# A Helical Minibinder for a GNAT Acetyltransferase Domain

The target was an acetyltransferase (GNAT) domain-containing protein from Bacillaceae. Its binding site spanned helices, strands and loops, and offered a mixture of nonpolar side chains, charged groups and exposed backbone.

Target sequence: MKNIESNSYVDFLDIRDYAIAGQIFSLQQSAYQVEAKLIGTQKIPPLMETLEQLMDCGETFLGYYEQEELIGALSYKRKGGEVDIYRMMVNPDHFRKGIAKNLLYDLERRHGDVKQILISTGAQNLPAVKLYEKLGFIVIGDTVVCEGLILSRFLKIKG

The binder was a three-helix protein of 79 residues.

Starting sequence: MTEPQRNAEAVIQRFVAAWDRLADAPNDPDVIIDYHNTAWDFVLAFLDATADDPEMEDRLEKLNFFMLDVDGFARRKLQ

Computed backbone of the complex, before any changes:
Amino acid sequence: MKNIESNSYVDFLDIRDYAIAGQIFSLQQSAYQVEAKLIGTQKIPPLMETLEQLMDCGETFLGYYEQEELIGALSYKRKGGEVDIYRMMVNPDHFRKGIAKNLLYDLERRHGDVKQILISTGAQNLPAVKLYEKLGFIVIGDTVVCEGLILSRFLKIKG
Amino acid sequence: MTEPQRNAEAVIQRFVAAWDRLADAPNDPDVIIDYHNTAWDFVLAFLDATADDPEMEDRLEKLNFFMLDVDGFARRKLQ
Repeated sequence: MKNIESNSYVDFLDIRDYAIAGQIFSLQQSAYQVEAKLIGTQKIPPLMETLEQLMDCGETFLGYYEQEELIGALSYKRKGGEVDIYRMMVNPDHFRKGIAKNLLYDLERRHGDVKQILISTGAQNLPAVKLYEKLGFIVIGDTVVCEGLILSRFLKIKG
Repeated sequence: MTEPQRNAEAVIQRFVAAWDRLADAPNDPDVIIDYHNTAWDFVLAFLDATADDPEMEDRLEKLNFFMLDVDGFARRKLQ
């Protein structure tokens, strides 16, 4: 008897494996076509990253699979007791399915020993407060990446 | 043309120009910063120009994920 329920799961992705990196690269290209169309140009940063640059990024990836297709991913770096999220990608045909929330839940579950899970985004991004609060984050201050670039930090509240 | 539409067109032109400079000098910190900030200017101008869209909540989520990637790009290059 075949399971009628969705075959969805989250797993680590080995970014150094060409086949897996190719899937993430393809997801990235798909995820930002909507923005490229709305802007009217393919010259946007997520679409200009090469496969080699992606494979060398030094980030850890979790992927959301449905029926053997990679339809969402997040990336992060872990430094001691902190997890710092760098990317969130969702296949646009699968929006509103809670994929981002499931990825974050799985990340928190796999890193139950971590004290802090963080997202950083441009300090001018006032609309992000509502989004990340819905995902369980609160704003905790700014970090200066360099002169002229300040990011606001958001902390995932555990529990 | 309304004022938000004129602003959005001007910001699109700056964004495309910033990308062209980034392609020519992909490791120049000033170019990377300018690109990052013009990407944010574009997103904010785009949201202003399309404020009447009934799917604004979905648009905000998509744009925030896009900008997270743009922020990450800047962090990766400027470390």

The binder's first helix lay along the target segment from Ile39 to Met48. Its second helix met the same segment and reached the target loops around Asn125 and Gly148, while its third ran past target Glu35, Tyr86, Phe95 and Leu131.

All structures and binding changes described here were computed by a predictive model, and none was measured. Each design was made from the best sequence so far, called the incumbent, and was then compared with it.

## The first helix and the facing loop

Design 1 introduced D20E, as a result of which predicted affinity toward the target was neither gained nor lost. Asp20, on the binder's first helix, had only grazed target Lys43, and the longer glutamate found no stable partner. Exchanging one acid for another at the edge of the site apparently mattered little, and the starting sequence remained the incumbent.

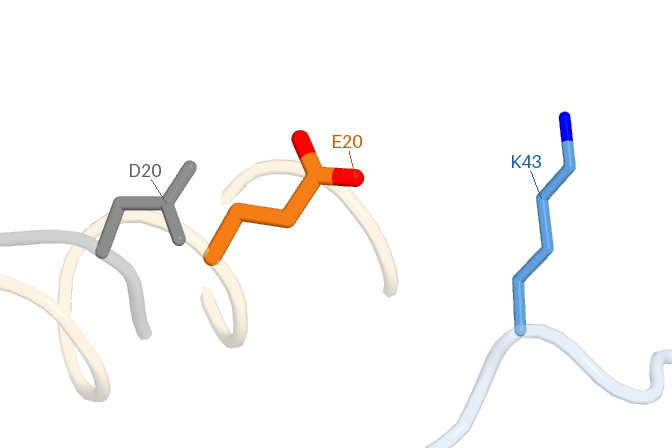
D20E beside target Lys43, with the old side chain in gray, the new one in orange and the target residue in blue. Here and below, any dashes link polar atoms that lie close in one sampled model; some don't hold up in repeat predictions, and the text doesn't count them.

In design 2, the I12R substitution greatly enhanced predicted affinity. Binder Ile12 had scarcely reached target Ile39, whereas arginine formed a hydrogen bond to the backbone of target Gly40. Loops often leave carbonyl groups exposed, and a long hydrogen bond donor is well suited to reaching them. Binder Val16 also settled against target Thr41, suggesting that the helix as a whole sat better on the loop. This design became the incumbent.

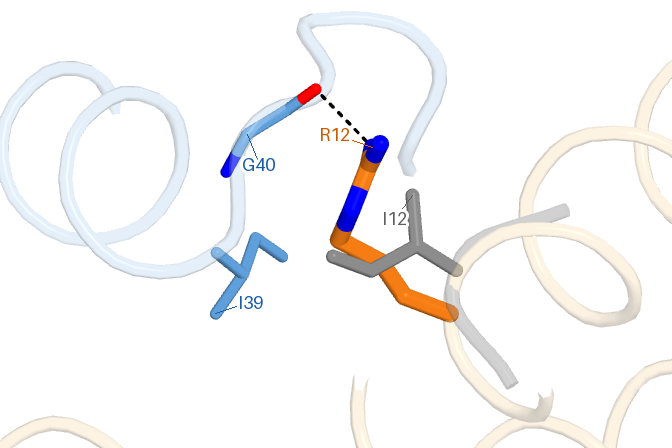
I12R with target Ile39 and Gly40.

## Along the third helix

Once K62I was in the sequence, in design 3, modelled affinity was much lower. Binder Lys62 had rested against target Val34, Glu35 and Phe95. Isoleucine kept these neighbors and added target Leu38, although binder Glu61 lost touch with target Leu131. The packing alone did not explain so large a loss. Lysine may have fitted because it offered both a hydrocarbon stem to the nonpolar residues and a positive charge near Glu35. Lys62 was retained.

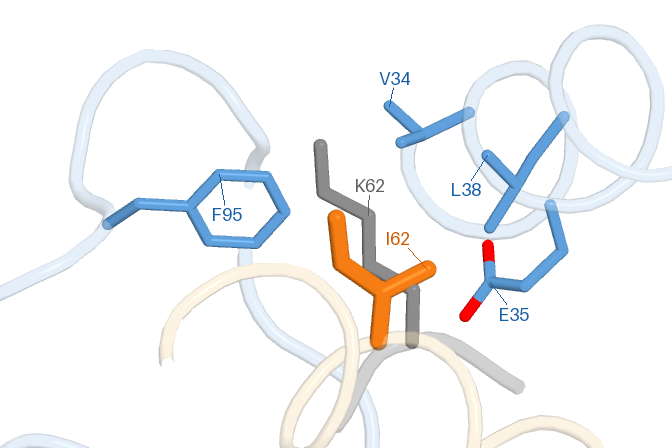
K62I among target Val34, Glu35, Leu38 and Phe95.

In design 4, R75F appeared to leave predicted affinity far lower. Binder Arg75 had formed a salt bridge with target Asp84 and a hydrogen bond with Tyr86, while lying against that tyrosine, Val145 and Leu151. The phenylalanine variant could not be placed reliably, so its contacts were unknown. A phenyl ring can supply neither polar interaction, which was a likely reason for the decline, and the mutation was dropped.

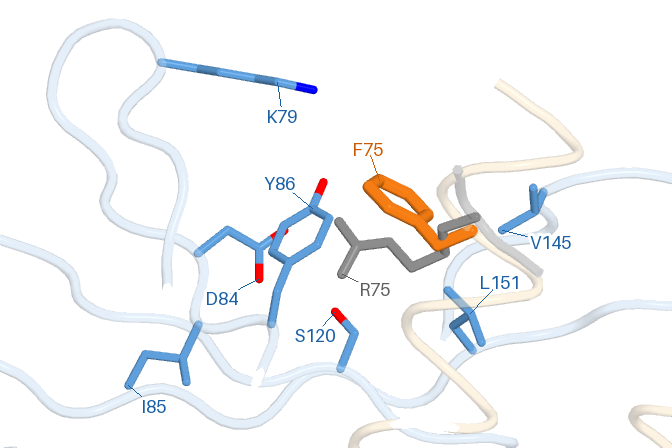
R75F with target Lys79, Asp84, Ile85, Tyr86, Ser120, Val145 and Leu151.

Carrying R12E and N64A, design 5 was expected to attach much less firmly. On the binder's first helix, glutamate gave up the hydrogen bond to target Gly40 and merely brushed Ile39. On the third, Asn64 had touched target Ala128 and Leu131, but alanine reached only Leu131. A carboxylate cannot donate a hydrogen bond to a carbonyl, and alanine fills less space than asparagine, so either mutation could have contributed. Neither was kept.

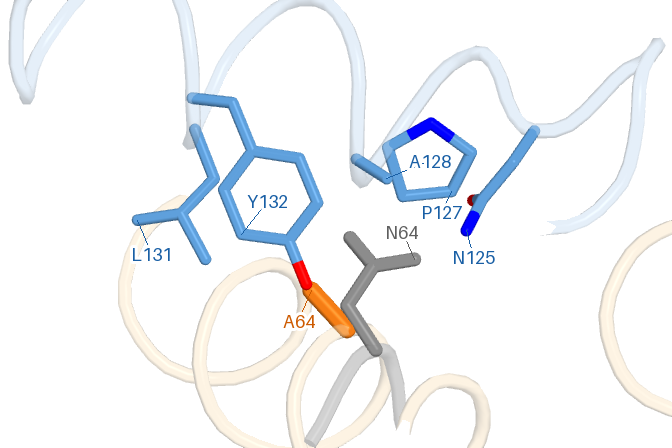
N64A with target Asn125, Pro127, Ala128, Leu131 and Tyr132.

Versus the incumbent, the E61L variant, design 6, was predicted to be the weaker binder and was set aside. Both glutamate and leucine at binder position 61 lay against target Phe95 and Leu131. Nearby, binder Phe65 lost target Ala100, while binder Leu44 gained target Pro127. These small shifts offered no clear explanation, but nonpolar neighbors were evidently not enough to make leucine preferable.

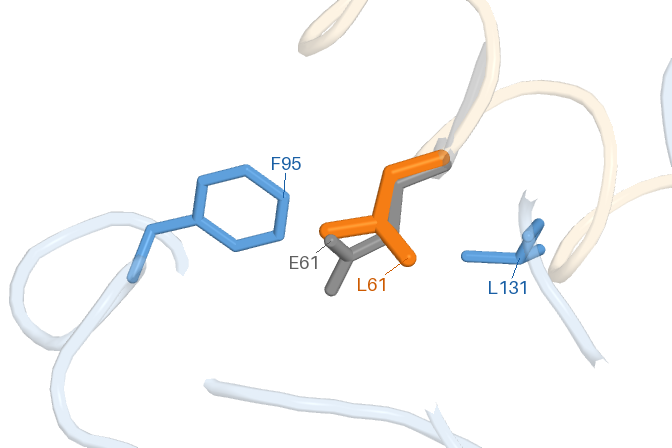
E61L beside target Phe95 and Leu131.

Design 7 combined F73I and R76L, and as a result a great deal of computed affinity was lost. Binder position 73 touched target Pro45 with either side chain. Binder Arg76 had formed a salt bridge with target Glu59, despite sitting near the like charge of Arg87, whereas leucine simply leaned on target Tyr86. Binder Phe66 also lost target Tyr32 and Pro46. The missing salt bridge may have outweighed any relief from repulsion, but the mutations were not tested separately. Both were discarded.

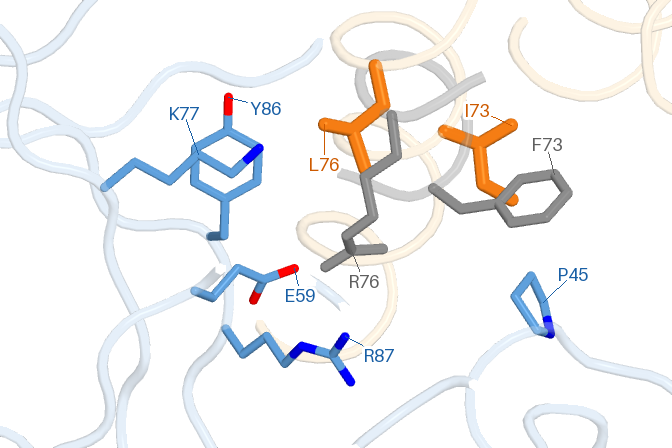
R76L and F73I with target Pro45, Glu59, Lys77, Tyr86 and Arg87.

In design 8, the R75W substitution sharply reduced predicted affinity. As with phenylalanine, no dependable bound arrangement emerged. Tryptophan has a broad surface and can donate a hydrogen bond, but it has no charge to pair with target Asp84. The two aromatic replacements together suggested that this part of the sheet favored a flexible, positive side chain, and the binder kept Arg75.

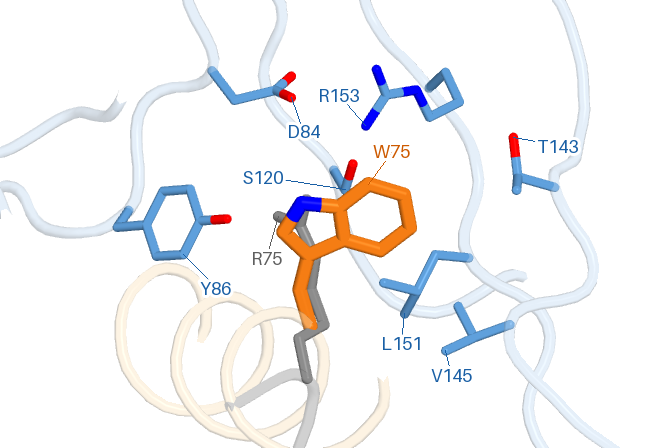
R75W with target Asp84, Tyr86, Ser120, Thr143, Val145, Leu151 and Arg153.

Once D58W and L68Y were both present, in design 9, expected affinity was far lower. Binder Asp58 had paired with target Arg96 and touched Phe95, while binder Leu68 had nestled against target Tyr86 and Arg87. Neither new side chain could be located with confidence. Removal of the charge pair and crowding against the strand were both plausible causes, which this design could not distinguish. The incumbent stood.

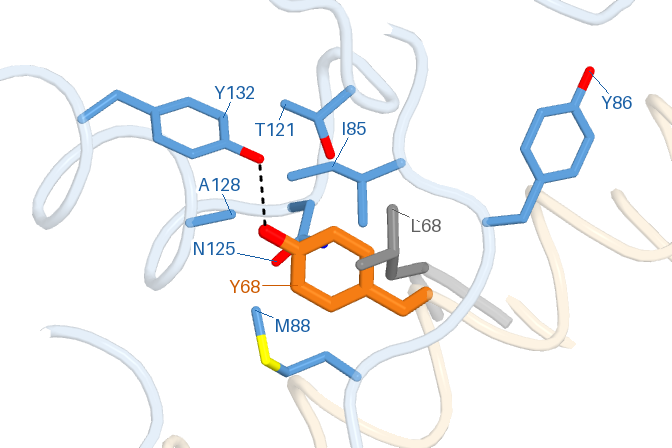
L68Y with target Ile85, Tyr86, Met88, Thr121, Asn125, Ala128 and Tyr132.

In design 10, F66R seemed to leave modelled affinity much lower. Binder Phe66 had occupied a largely nonpolar patch formed by target Tyr32, Glu35, Ile39, Ile44 and Pro46. The arginine variant's structure was too uncertain to interpret. Although Glu35 offered a possible charge partner, replacing the ring with a strongly hydrated group probably suited the rest of the patch poorly. Phe66 stayed.

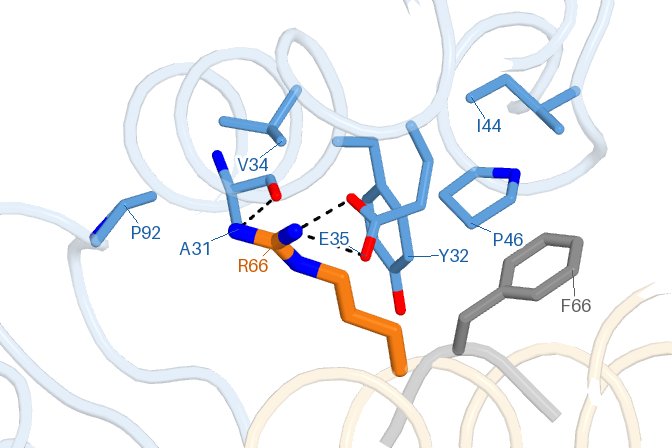
F66R with target Ala31, Tyr32, Val34, Glu35, Ile44, Pro46 and Pro92.

## The loops around target Asn125 and Arg96

Carrying W40Q, design 11 was predicted to attach more firmly. Trp40, on the binder's second helix, had lain against target Gly122 and Asn125 without hydrogen bonding to them. Glutamine preserved those contacts, added target Gln124, and formed hydrogen bonds to the backbone of Gln124 and Asn125. A slender, flexible amide appeared to match this polar loop better than a bulky ring. The design, now containing I12R and W40Q, became the incumbent.

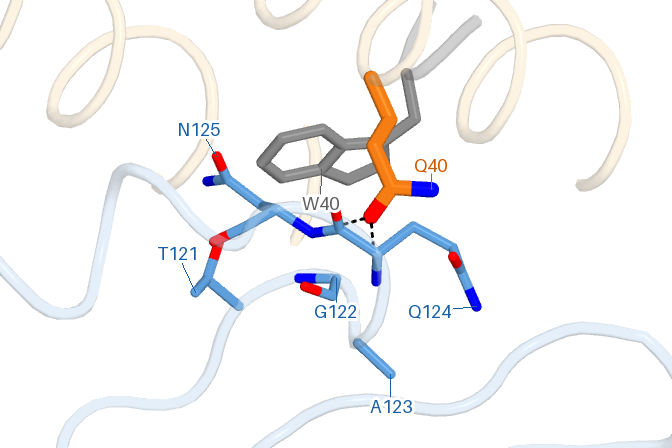
W40Q with target Thr121, Gly122, Ala123, Gln124 and Asn125.

Against this new incumbent, the D58A variant, design 12, was computed to be the weaker binder. Asp58, on the binder's third helix, had formed a salt bridge with target Arg96, whereas alanine made no lasting contact. A new salt bridge between binder Asp20 and target Lys43 apparently did not compensate. Because this mutation stood alone, it made a better case for the acid at position 58 than design 9 had, and Asp58 was retained.

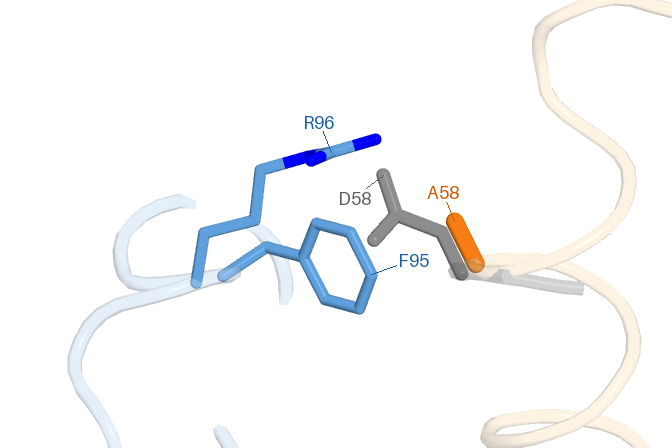
D58A beside target Phe95 and Arg96.

## Around target Leu38, Ile39 and the sheet

As a result of F15D, design 13 neither gained nor lost appreciable predicted affinity. Phe15, on the binder's first helix, had covered target Ile39, while aspartate only skimmed Thr41. Third-helix contacts appeared with target Phe95 and Pro45 and may have offset the lost packing. The ring therefore seemed dispensable, although the mutation offered no advantage and was not carried forward.

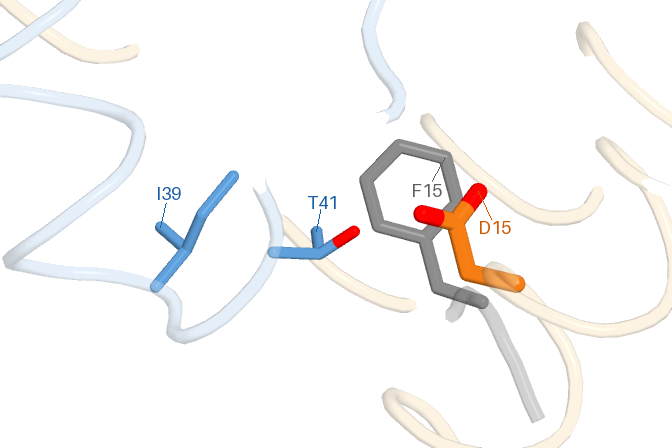
F15D with target Ile39 and Thr41.

In design 14, the F46Y and G72N substitutions together reduced modelled affinity. Position 46, on the binder's second helix, still touched target Leu38. On the third helix, Gly72 had hardly met target Tyr86, whereas asparagine pressed against it and bonded to its backbone. Meanwhile, binder Gln40 lost its contact with target Gly122 and its hydrogen bond to Gln124. A local gain may thus have disturbed the fit elsewhere, though neither mutation could be singled out. Both were dropped.

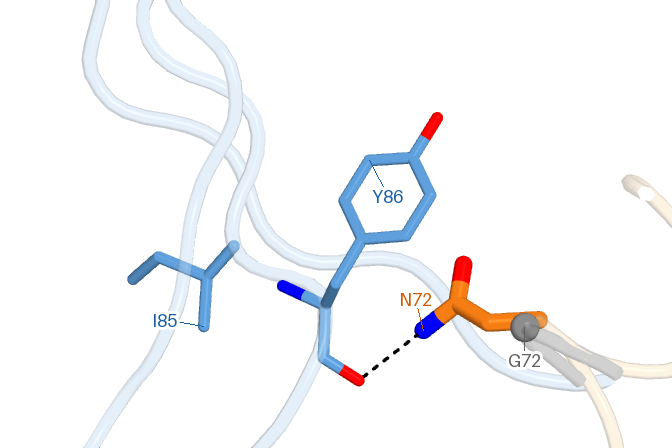
G72N beside target Ile85 and Tyr86.

Once K62R was in the sequence, in design 15, predicted affinity was essentially unchanged. In this incumbent, binder Lys62 formed a salt bridge with target Glu35 and a hydrogen bond to the backbone of Ala31. Arginine made neither, keeping only the contacts with target Val34 and Phe95. Since arginine was tolerated where isoleucine had not been, a long, positive side chain may have mattered more than any particular bond. The incumbent kept its lysine.

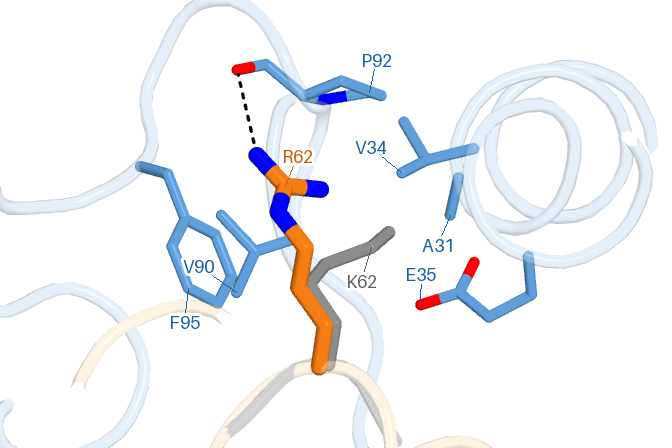
K62R with target Ala31, Val34, Glu35, Val90, Pro92 and Phe95.

In design 16, F15L and R59D together appeared to leave computed affinity higher. Binder Leu15 maintained the contact with target Ile39 using a smaller side chain. On the third helix, Arg59 had lacked a consistent partner in the incumbent, whereas aspartate lay against target Leu38. Binder Gln40 also gained a hydrogen bond to the backbone of target Ala123, and binder Val43 met target Pro127. The benefit may have come from a subtle reseating of the binder and could be credited only to the pair. Both mutations entered the incumbent.

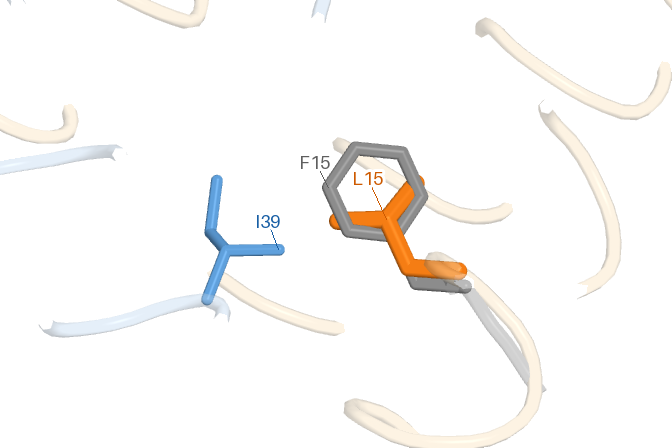
F15L beside target Ile39.

## The second helix at target Leu149 and Pro45

Carrying H36Y, design 17 was expected to attach less firmly. Binder His36 had touched target Leu149. Tyrosine kept that contact, reached target Leu151, and formed hydrogen bonds with Asn125 and the backbone of Gly122. However, binder Asn37 lost its bond to the backbone of target Gly148, and binder Gln40 lost its contact with target Gly122 and its bond to Ala123. The larger ring seemed to gain its interactions at its neighbors' expense, and His36 was kept.

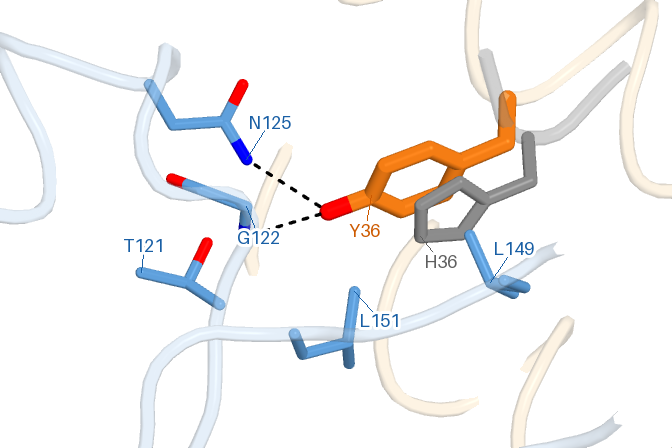
H36Y with target Thr121, Gly122, Asn125, Leu149 and Leu151.

Versus the incumbent, the Y35W variant, design 18, was probably the weaker binder according to the prediction. Both rings at binder position 35 rested on target Pro45. Contacts shifted along the third helix, where binder Asp69 gained a hydrogen bond to target Tyr32, but Glu61, Leu63 and Leu68 parted from target Phe95, Glu35 and Tyr86, respectively. The extra bulk may have altered how the helices sat, and the mutation was not adopted.

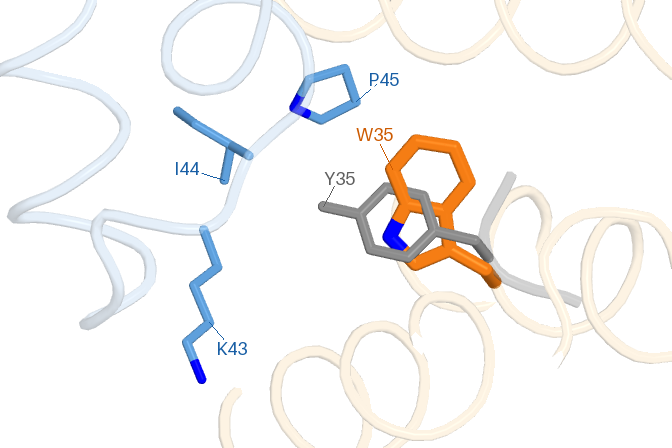
Y35W with target Lys43, Ile44 and Pro45.

Design 19 introduced Y35F, and predicted affinity was lost as a result. Phenylalanine lay on target Pro45 just as binder Tyr35 had, and nothing changed elsewhere, so the contacts did not explain the outcome. Taken with design 18, it suggested a preference for tyrosine's particular shape and hydroxyl group. Tyr35 remained.

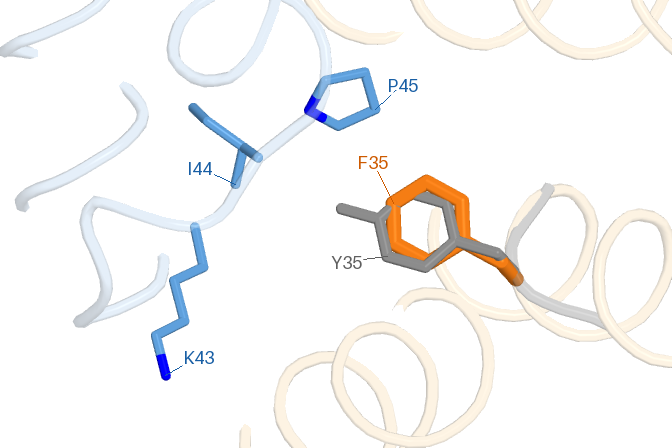
Y35F with target Lys43, Ile44 and Pro45.

## The interface as a whole

Design 16 ranked highest in the series. It differed from the start by I12R, F15L, W40Q and R59D, had a confidently modelled interface, and was predicted to bind far better than the starting sequence.

Final sequence: MTEPQRNAEAVRQRLVAAWDRLADAPNDPDVIIDYHNTAQDFVLAFLDATADDPEMEDDLEKLNFFMLDVDGFARRKLQ

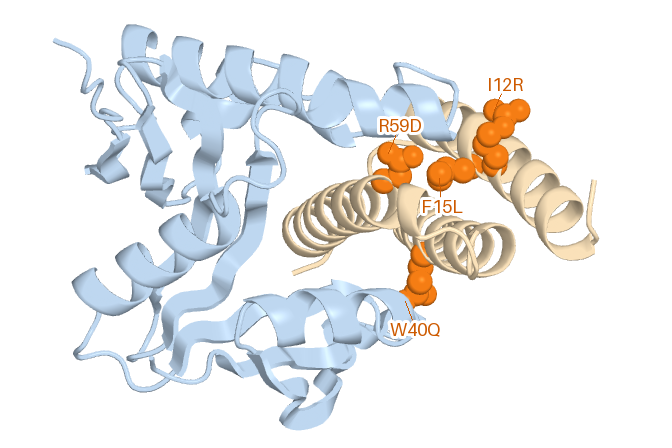
The final complex, with the target in pale blue, the binder in pale orange and the side chains that differ from the start as orange spheres.

The predictions favored a third helix that combined nonpolar packing with well-placed charges. Its clearest preferences were phenylalanine at binder position 66 for the patch around target Ile44, arginine at 75 for target Asp84 and Tyr86, aspartate at 58 for target Arg96, and lysine or arginine at 62 near target Glu35. Glutamate was preferred to leucine at 61. Support for binder Asn64, Leu68, Phe73 and Arg76 was less direct, because each was changed only as part of a pair.

At the target's loops, the predictions favored side chains able to hydrogen bond to backbone, namely arginine at binder position 12 near target Ile39 and Gly40, and glutamine at 40 along target Ala123 to Asn125. Tyrosine at binder position 35 and histidine at 36 outranked their replacements. Positions 15 and 20 tolerated the changes tried, and Leu15 with Asp59 was favored as a combination.

The changes to avoid, on these predictions, were replacing the third helix's interacting charges with nonpolar groups, putting arginine in place of binder Phe66, and enlarging side chains where they disturbed existing backbone hydrogen bonds. A new contact at the mutated position was not enough by itself, and the favored designs were those in which the rest of the interface also appeared to fit well.